# Fitting an antibody to a PIN domain, edit by edit

A surface that mixes acids, bases and exposed tyrosines poses an awkward chemical problem. A binder must replace the water it strips from polar groups, match charges of both signs and fit against loops. The target here, a PIN domain-containing protein, presents such a surface to an antibody Fv. Every structure and outcome below is computed, with nothing measured in a lab.

Target sequence: MNTEEIKTKYGIIYARNALILSEVKLECIPFTLVVDTSLALSGCKPKISNVPEVKVTFTFSDIYSLFIYRMDEYPYEQYLKSSFDLVDEVHKKGRQRIVLSTYDHIFDVIGRYEIQYY

Starting antibody: VH: QVQLQQSGPRLVRPSQTLSLTCAISGDSINNRFIYWSWIRQSPSRGLEWLGRTEVSEDGDDDYAVSVKSRITVNPDTSRNQFTLQLNSVTPEDTALYYCARLAEGFTKRSDGFEYWGQGTLVTVSS VL: QSALTQPASVSGSPGQSITISCTGTSSDYRFLKLVSWYQQHPDKAPKVLLYEVSKRPSGVSSRFSGSKSGNTASLTISGLQAEDQADYHCSSLNSNLLTVFGGGTKLTVL

Backbone model:
Amino acid sequence: MNTEEIKTKYGIIYARNALILSEVKLECIPFTLVVDTSLALSGCKPKISNVPEVKVTFTFSDIYSLFIYRMDEYPYEQYLKSSFDLVDEVHKKGRQRIVLSTYDHIFDVIGRYEIQYY
Amino acid sequence: QVQLQQSGPRLVRPSQTLSLTCAISGDSINNRFIYWSWIRQSPSRGLEWLGRTEVSEDGDDDYAVSVKSRITVNPDTSRNQFTLQLNSVTPEDTALYYCARLAEGFTKRSDGFEYWGQGTLVTVSS
Amino acid sequence: QSALTQPASVSGSPGQSITISCTGTSSDYRFLKLVSWYQQHPDKAPKVLLYEVSKRPSGVSSRFSGSKSGNTASLTISGLQAEDQADYHCSSLNSNLLTVFGGGTKLTVL
């Protein structure tokens, strides 16, 4: 497995404790995962210190597969470079494999993603 | 098995620089998401986190506000060790100094300071 | 001054259960999610007992347990033994994800 950090509006979400899970909503028709988080900007690269946490929502759609792991149970943890990684794999219909790591759970998703900032 | 071995002087005069070294065996200083840290302990302040370094391409060091103007933590990847440098010391810097390893996620299952050096009692006096 | 408040001392008799508290401020919402506890015997480095509030590293006795309620984390030692006499420290993260320690608690086994 080869991975690459995804750059966001806040840079790379790097630290393992940068994202705290607030809420998860899973719908099956259509198959959609919405992950609400609180982001500590001091956990990003480049780092931003002494500022309030920000809300960030990750929405996954057109999902081909979804696996949810507890933080310590992820079988591919050695290949992760940040808390929001793209896996270097070819998938049909423009899908990507994304690994989103919150402090409590890791979401390994083949599909499409969107990021909502507030 | 990870071991942290400290070395450095035990007596430092006021206004001088305190320098301590922590040598790492059983692990590499270059591991991602591993924070190599300095912590001190005194009767008046208890355990006090001082700062850390993580060796990475974009590596940042973090320091406690109370010492931020005077402290540097330097990795030495060729010797697999890291140092504490605390400038302009006063008697209030007299303490037992520890290096410690904090793993946050992927390379270990524990998020605590699981590995500590043996401690170095540093006295700052004339 | 510590951002985490612990009682200065606690005591108990062998076989009893005791609880050591660690209280943070309400302004740091990450503050108590990532609480760790350390045991320190005289002239020894601290040893991790618990991390993430209640998780035990391999080799730590099940007599040590942790919990959290509101702004307070608790370490409970059941079946108190003479070798439990030590200093106990809590730690957590501040709003910049940097480590902070409590003031420490001396446990005396009577």

Residues are numbered sequentially along each chain. Each mutant is built on, and compared with, the best design so far, called the baseline.

## Heavy-chain F106→N / light-chain Y29→T

This mutant is predicted to be neutral, so the baseline stays. Heavy-chain F106 only grazes target E77, and asparagine is similarly peripheral. Light-chain Y29 rests against target S38, while threonine finds no stable partner, which suggests that this contact is dispensable.

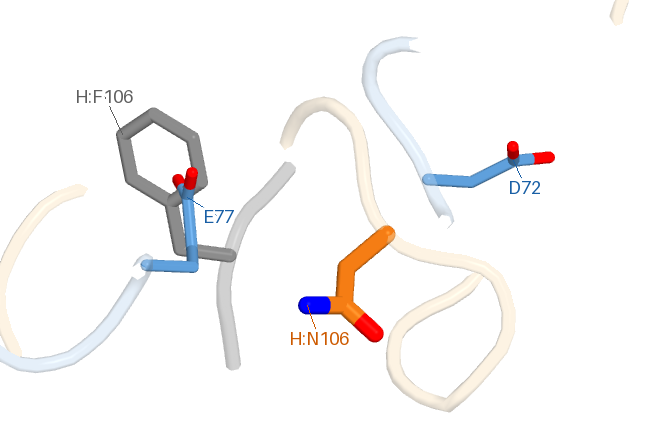
Heavy-chain F106→N near target D72 and E77, with the old binder overlaid on the new pose (old side chain gray, new orange, target blue). Dashes in these pictures mark polar contacts in a single prediction; a bond that most other predictions lack is treated as absent in the text.

## Heavy-chain R32→T / heavy-chain R109→T / light-chain K55→Y

Together, these edits are predicted to be strongly deleterious. In the baseline, heavy-chain R32 forms a salt bridge with target E5, lies against Y14 and K81, and hydrogen-bonds to the K81 backbone. Heavy-chain R109 and light-chain K55 both meet target D72. Removing three positive charges near acids is a plausible cause, but the mutant cannot be placed reliably, so its contacts are unknown.

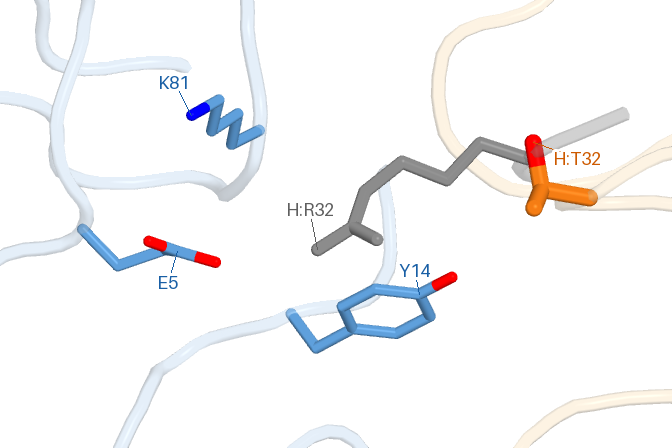
Heavy-chain R32→T with target E5, Y14 and K81.

## Heavy-chain S56→R / heavy-chain F106→G

The pair is predicted to be deleterious. Heavy-chain S56 hydrogen-bonds to target K45, whereas arginine bonds to and leans on target Y14. Heavy-chain R32 loses its own contact with that ring, so the arginines may compete. Glycine at heavy-chain 106 still skims target E77, though it could loosen the loop.

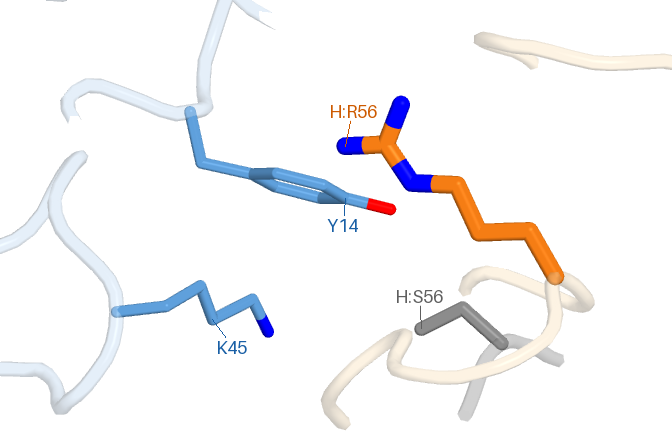
Heavy-chain S56→R with target Y14 and K45.

## Heavy-chain F106→E / light-chain L34→F

This combination is predicted to be deleterious. Light-chain F34 keeps leucine's contact with target Y103 and adds I20. Heavy-chain E106 has no lasting partner, and heavy-chain F33 loses target K81. Placing an acid near target E77 may be the cost, although the edits are not separated.

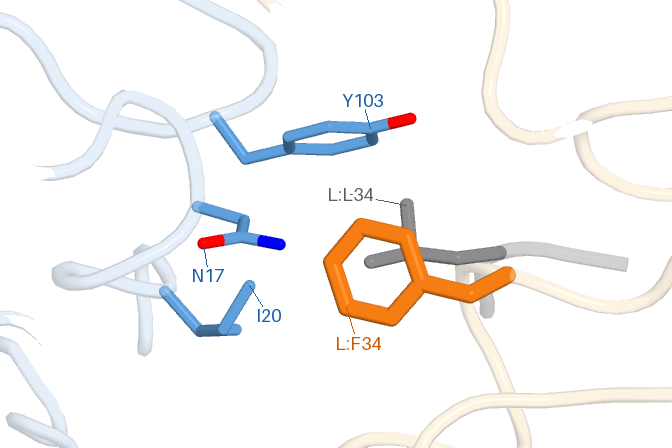
Light-chain L34→F with target N17, I20 and Y103.

## Heavy-chain F106→P / light-chain N96→D

These edits are predicted to be deleterious, leaving the starting design as the baseline. Light-chain D96 retains the backbone-mediated bonds to target S42 and N50 and adds contact with S49, but loses the bond to the N50 side chain. Aspartate lacks asparagine's donor group, which may matter. Heavy-chain P106 makes only glancing contacts, and heavy-chain F33 leaves target R16.

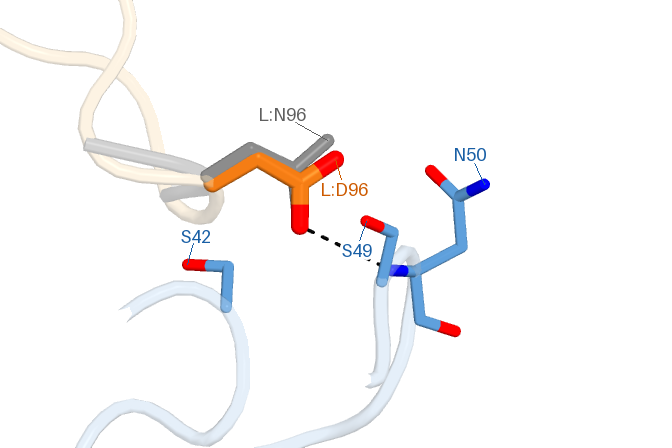
Light-chain N96→D with target S42, S49 and N50.

## Heavy-chain D58→Y / light-chain L93→T

Predicted to be beneficial, this mutant becomes the baseline. Heavy-chain D58, in CDR-H2, hardly reaches target K45. Tyrosine lies against target I12, Y14 and K45 and hydrogen-bonds to E5, its ring and hydroxyl suiting a patch that is partly greasy and partly polar. The light-chain edit merely gives up a faint touch on target N17, so tyrosine is the likelier contributor.

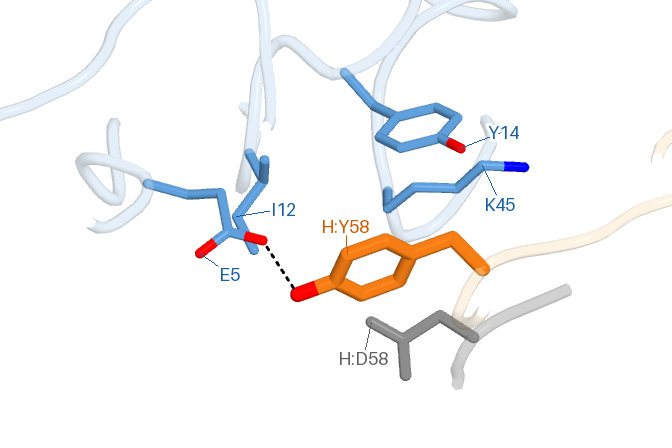
Heavy-chain D58→Y with target E5, I12, Y14 and K45.

## Heavy-chain F33→L / light-chain N96→D / light-chain L97→G

The triple mutant is predicted to be strongly deleterious. Light-chain L97 covers target N17 and A40, which glycine cannot do. Light-chain D96 loses the bond to the target N50 side chain, and its backbone bond moves from target S42 to K47. Heavy-chain L33 keeps target Y14 but trades R16 for A15. Lost packing and a rearranged CDR-L3 could both contribute.

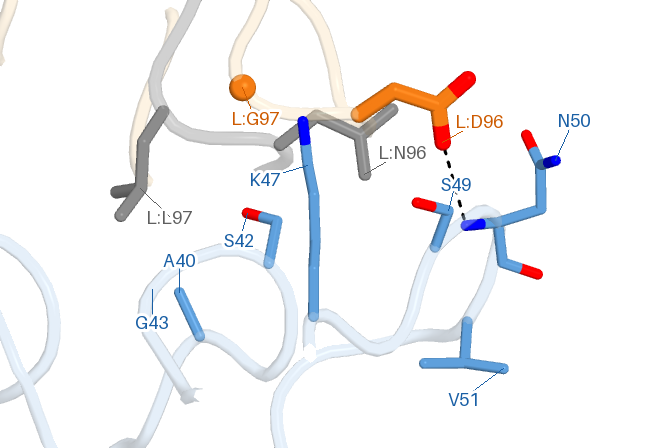
Light-chain N96→D / L97→G with target A40, S42, G43, K47, S49, N50 and V51.

## Heavy-chain T107→G / light-chain S95→R

This pair is predicted to be beneficial, and both edits carry forward. Where heavy-chain T107 only brushes target E77, glycine makes a backbone-to-backbone hydrogen bond with target M71. Neighboring heavy-chain F106 now settles onto target L80, S82 and S83, suggesting that glycine's flexibility lets CDR-H3 approach more closely. Light-chain position 95 remains marginal, near target A40 and S42.

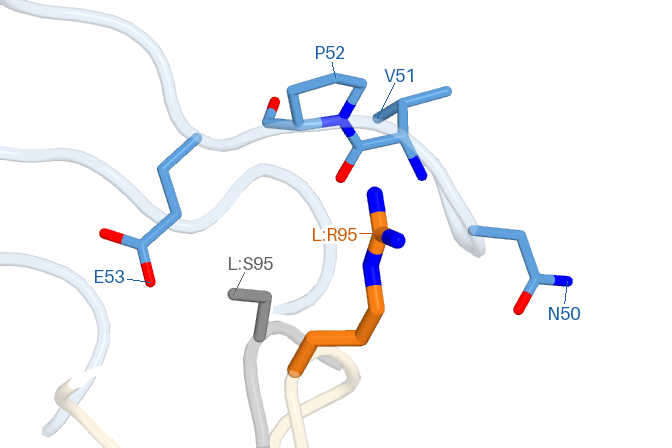
Light-chain S95→R with target N50, V51, P52 and E53.

## Heavy-chain E54→F / heavy-chain D60→E

Here the effect is predicted to be strongly deleterious. Heavy-chain F54 still contacts target Y14 but cannot reproduce glutamate's hydrogen bond. The longer acid at heavy-chain 60 switches its salt bridge from target K45 to K47. Heavy-chain R32 also loses its bridge to target E5, its contact with Y14 and its bond to the K81 backbone, so the disturbance appears to spread through the patch.

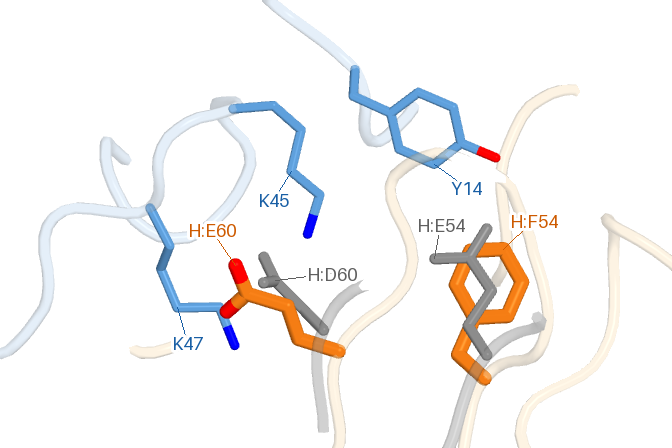
Heavy-chain E54→F / D60→E with target Y14, K45 and K47.

## Heavy-chain G105→R / heavy-chain F106→P / light-chain K33→R

As a group, these edits are predicted to be beneficial, and all three enter the baseline. Heavy-chain R105 preserves glycine's backbone bond to target R16. Proline covers less than phenylalanine, keeping target R16 and S82, but R16 gains a salt bridge from heavy-chain E104 and a backbone bond from heavy-chain K108. Proline may stiffen a useful loop shape; its earlier, deleterious appearance has different neighbors and a different accompanying edit.

Light-chain R33 keeps lysine's salt bridge to target D104 and exchanges contact with I20 for packing and a backbone bond with Y103. Either chain could account for the gain.

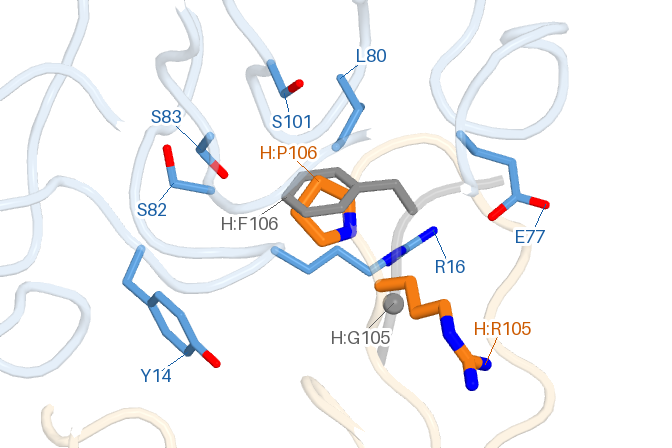
Heavy-chain G105→R / F106→P with target Y14, R16, E77, L80, S82, S83 and S101.

## Heavy-chain Y58→S / heavy-chain G107→V / light-chain L97→T

This mutant is predicted to be strongly deleterious. Serine loses all the stable contacts of heavy-chain Y58, and light-chain T97 leaves target N17 and A40 to bond with K47. Heavy-chain V107 gains packing on target M71, L80 and S82 and a backbone bond with Y14. However, the whole pose shifts and heavy-chain R32 loses its bridge to target E5. The new contacts apparently fail to compensate.

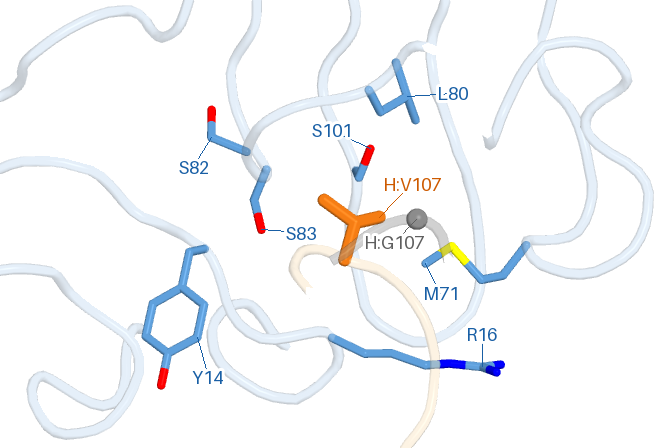
Heavy-chain G107→V with target Y14, R16, M71, L80, S82, S83 and S101, the old binder overlaid on the new pose.

## Heavy-chain P106→L / heavy-chain G107→L

Two leucines here are predicted to be strongly deleterious. Proline's packing against target R16 and S82 disappears, and neither leucine finds a firm contact. Target R16 also loses its salt bridge with heavy-chain E104 and its bonds to the backbones of heavy-chain R105 and K108. The proline-glycine pair probably supports a turn that leucines do not.

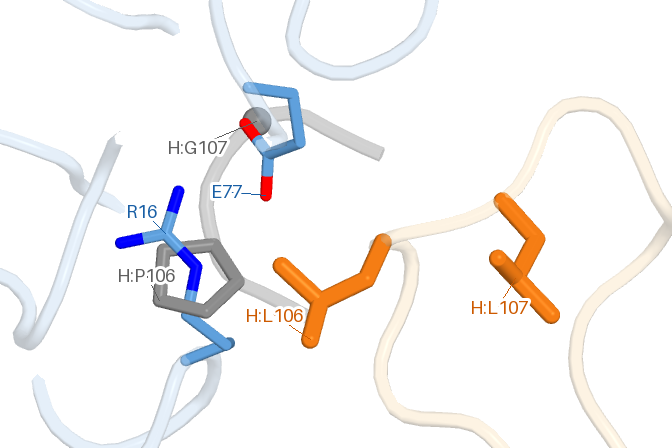
Heavy-chain P106→L / G107→L with target R16 and E77.

## Light-chain L34→F / light-chain N96→D

The combination is predicted to be neutral and is not kept. Light-chain F34 adds target N17 and I20 to its Y103 contact, while light-chain D96 still bonds to target S42 but loses the N50 side chain. The effects may cancel, or both may be small. Either way, the earlier losses involving these edits cannot simply be pinned on them.

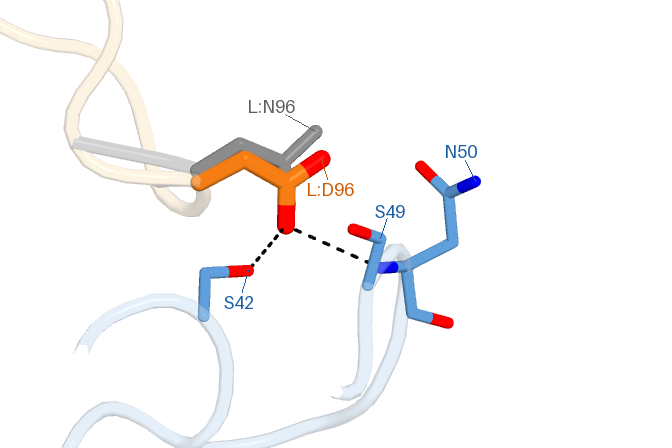
Light-chain N96→D with target S42, S49 and N50.

## Heavy-chain E104→S / light-chain K55→H

This mutant is predicted to be neutral, and the baseline holds. Two salt bridges vanish, heavy-chain E104 to target R16 and light-chain K55 to target D72. Meanwhile, heavy-chain G107 gains a backbone bond with target D72, and heavy-chain R109 reaches target M71. These contacts may compensate, or the bridges may be worth little once the cost of shedding water is paid.

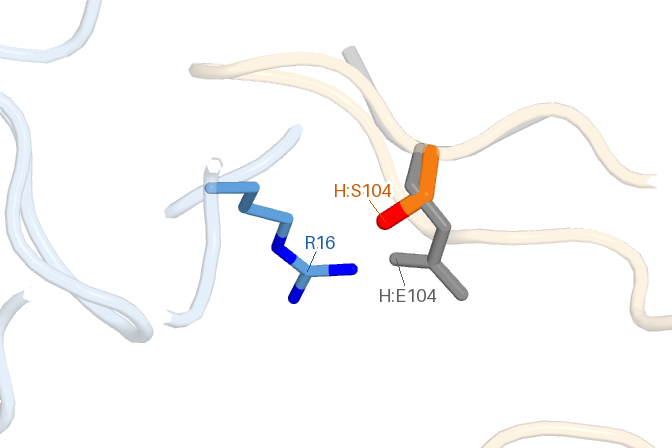
Heavy-chain E104→S with target R16.

## The resulting design

The overall best design carries heavy-chain D58→Y / G105→R / F106→P / T107→G and light-chain K33→R / L93→T / S95→R. Relative to the start, the set is predicted to be strongly beneficial, and the interface is modelled with confidence.

Final antibody: VH: QVQLQQSGPRLVRPSQTLSLTCAISGDSINNRFIYWSWIRQSPSRGLEWLGRTEVSEYGDDDYAVSVKSRITVNPDTSRNQFTLQLNSVTPEDTALYYCARLAERPGKRSDGFEYWGQGTLVTVSS VL: QSALTQPASVSGSPGQSITISCTGTSSDYRFLRLVSWYQQHPDKAPKVLLYEVSKRPSGVSSRFSGSKSGNTASLTISGLQAEDQADYHCSSTNRNLLTVFGGGTKLTVL

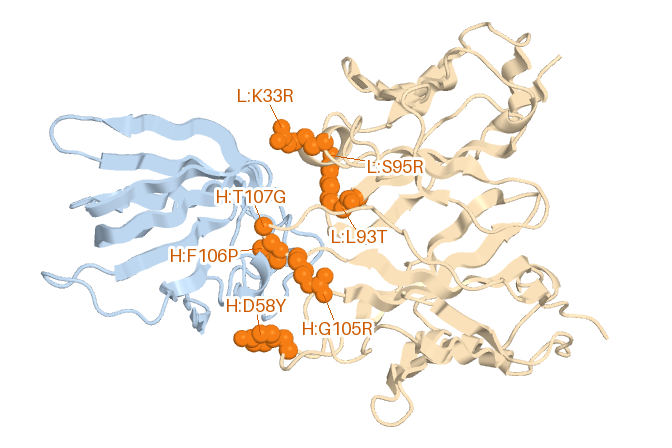
The final complex, with the target pale blue, the binder pale orange and side chains that differ from the start as orange spheres.

## What this target wants

Because edits always come in groups, preferences at single positions are inferences. Around target E5, I12 and Y14, the predictions favor side chains that both pack and hydrogen-bond: heavy-chain R32, E54 and Y58, supported by the ring of heavy-chain F33. Nearby, the heavy-chain acids D60 and D62 meet target K45 and K47.

At target R16, the predictions favor loop shape over bulk, with proline and glycine at heavy-chain 106 and 107 and backbone bonds on either side. Light-chain R30 and R33 supply positive charge for target E53 and D104, light-chain L34 and E52 meet target Y103, and light-chain L97 gives hydrophobic cover to target N17 and A40.

The predictions disfavor combinations that strip several positive charges facing target acids, disrupt the hydrogen bonds around target Y14, shrink heavy-chain Y58 or light-chain L97, or put bulk at heavy-chain 107. They tolerate losing the salt bridges of heavy-chain E104 and light-chain K55 together, so the Y14 patch and the CDR-H3 turn appear to be the features most worth protecting.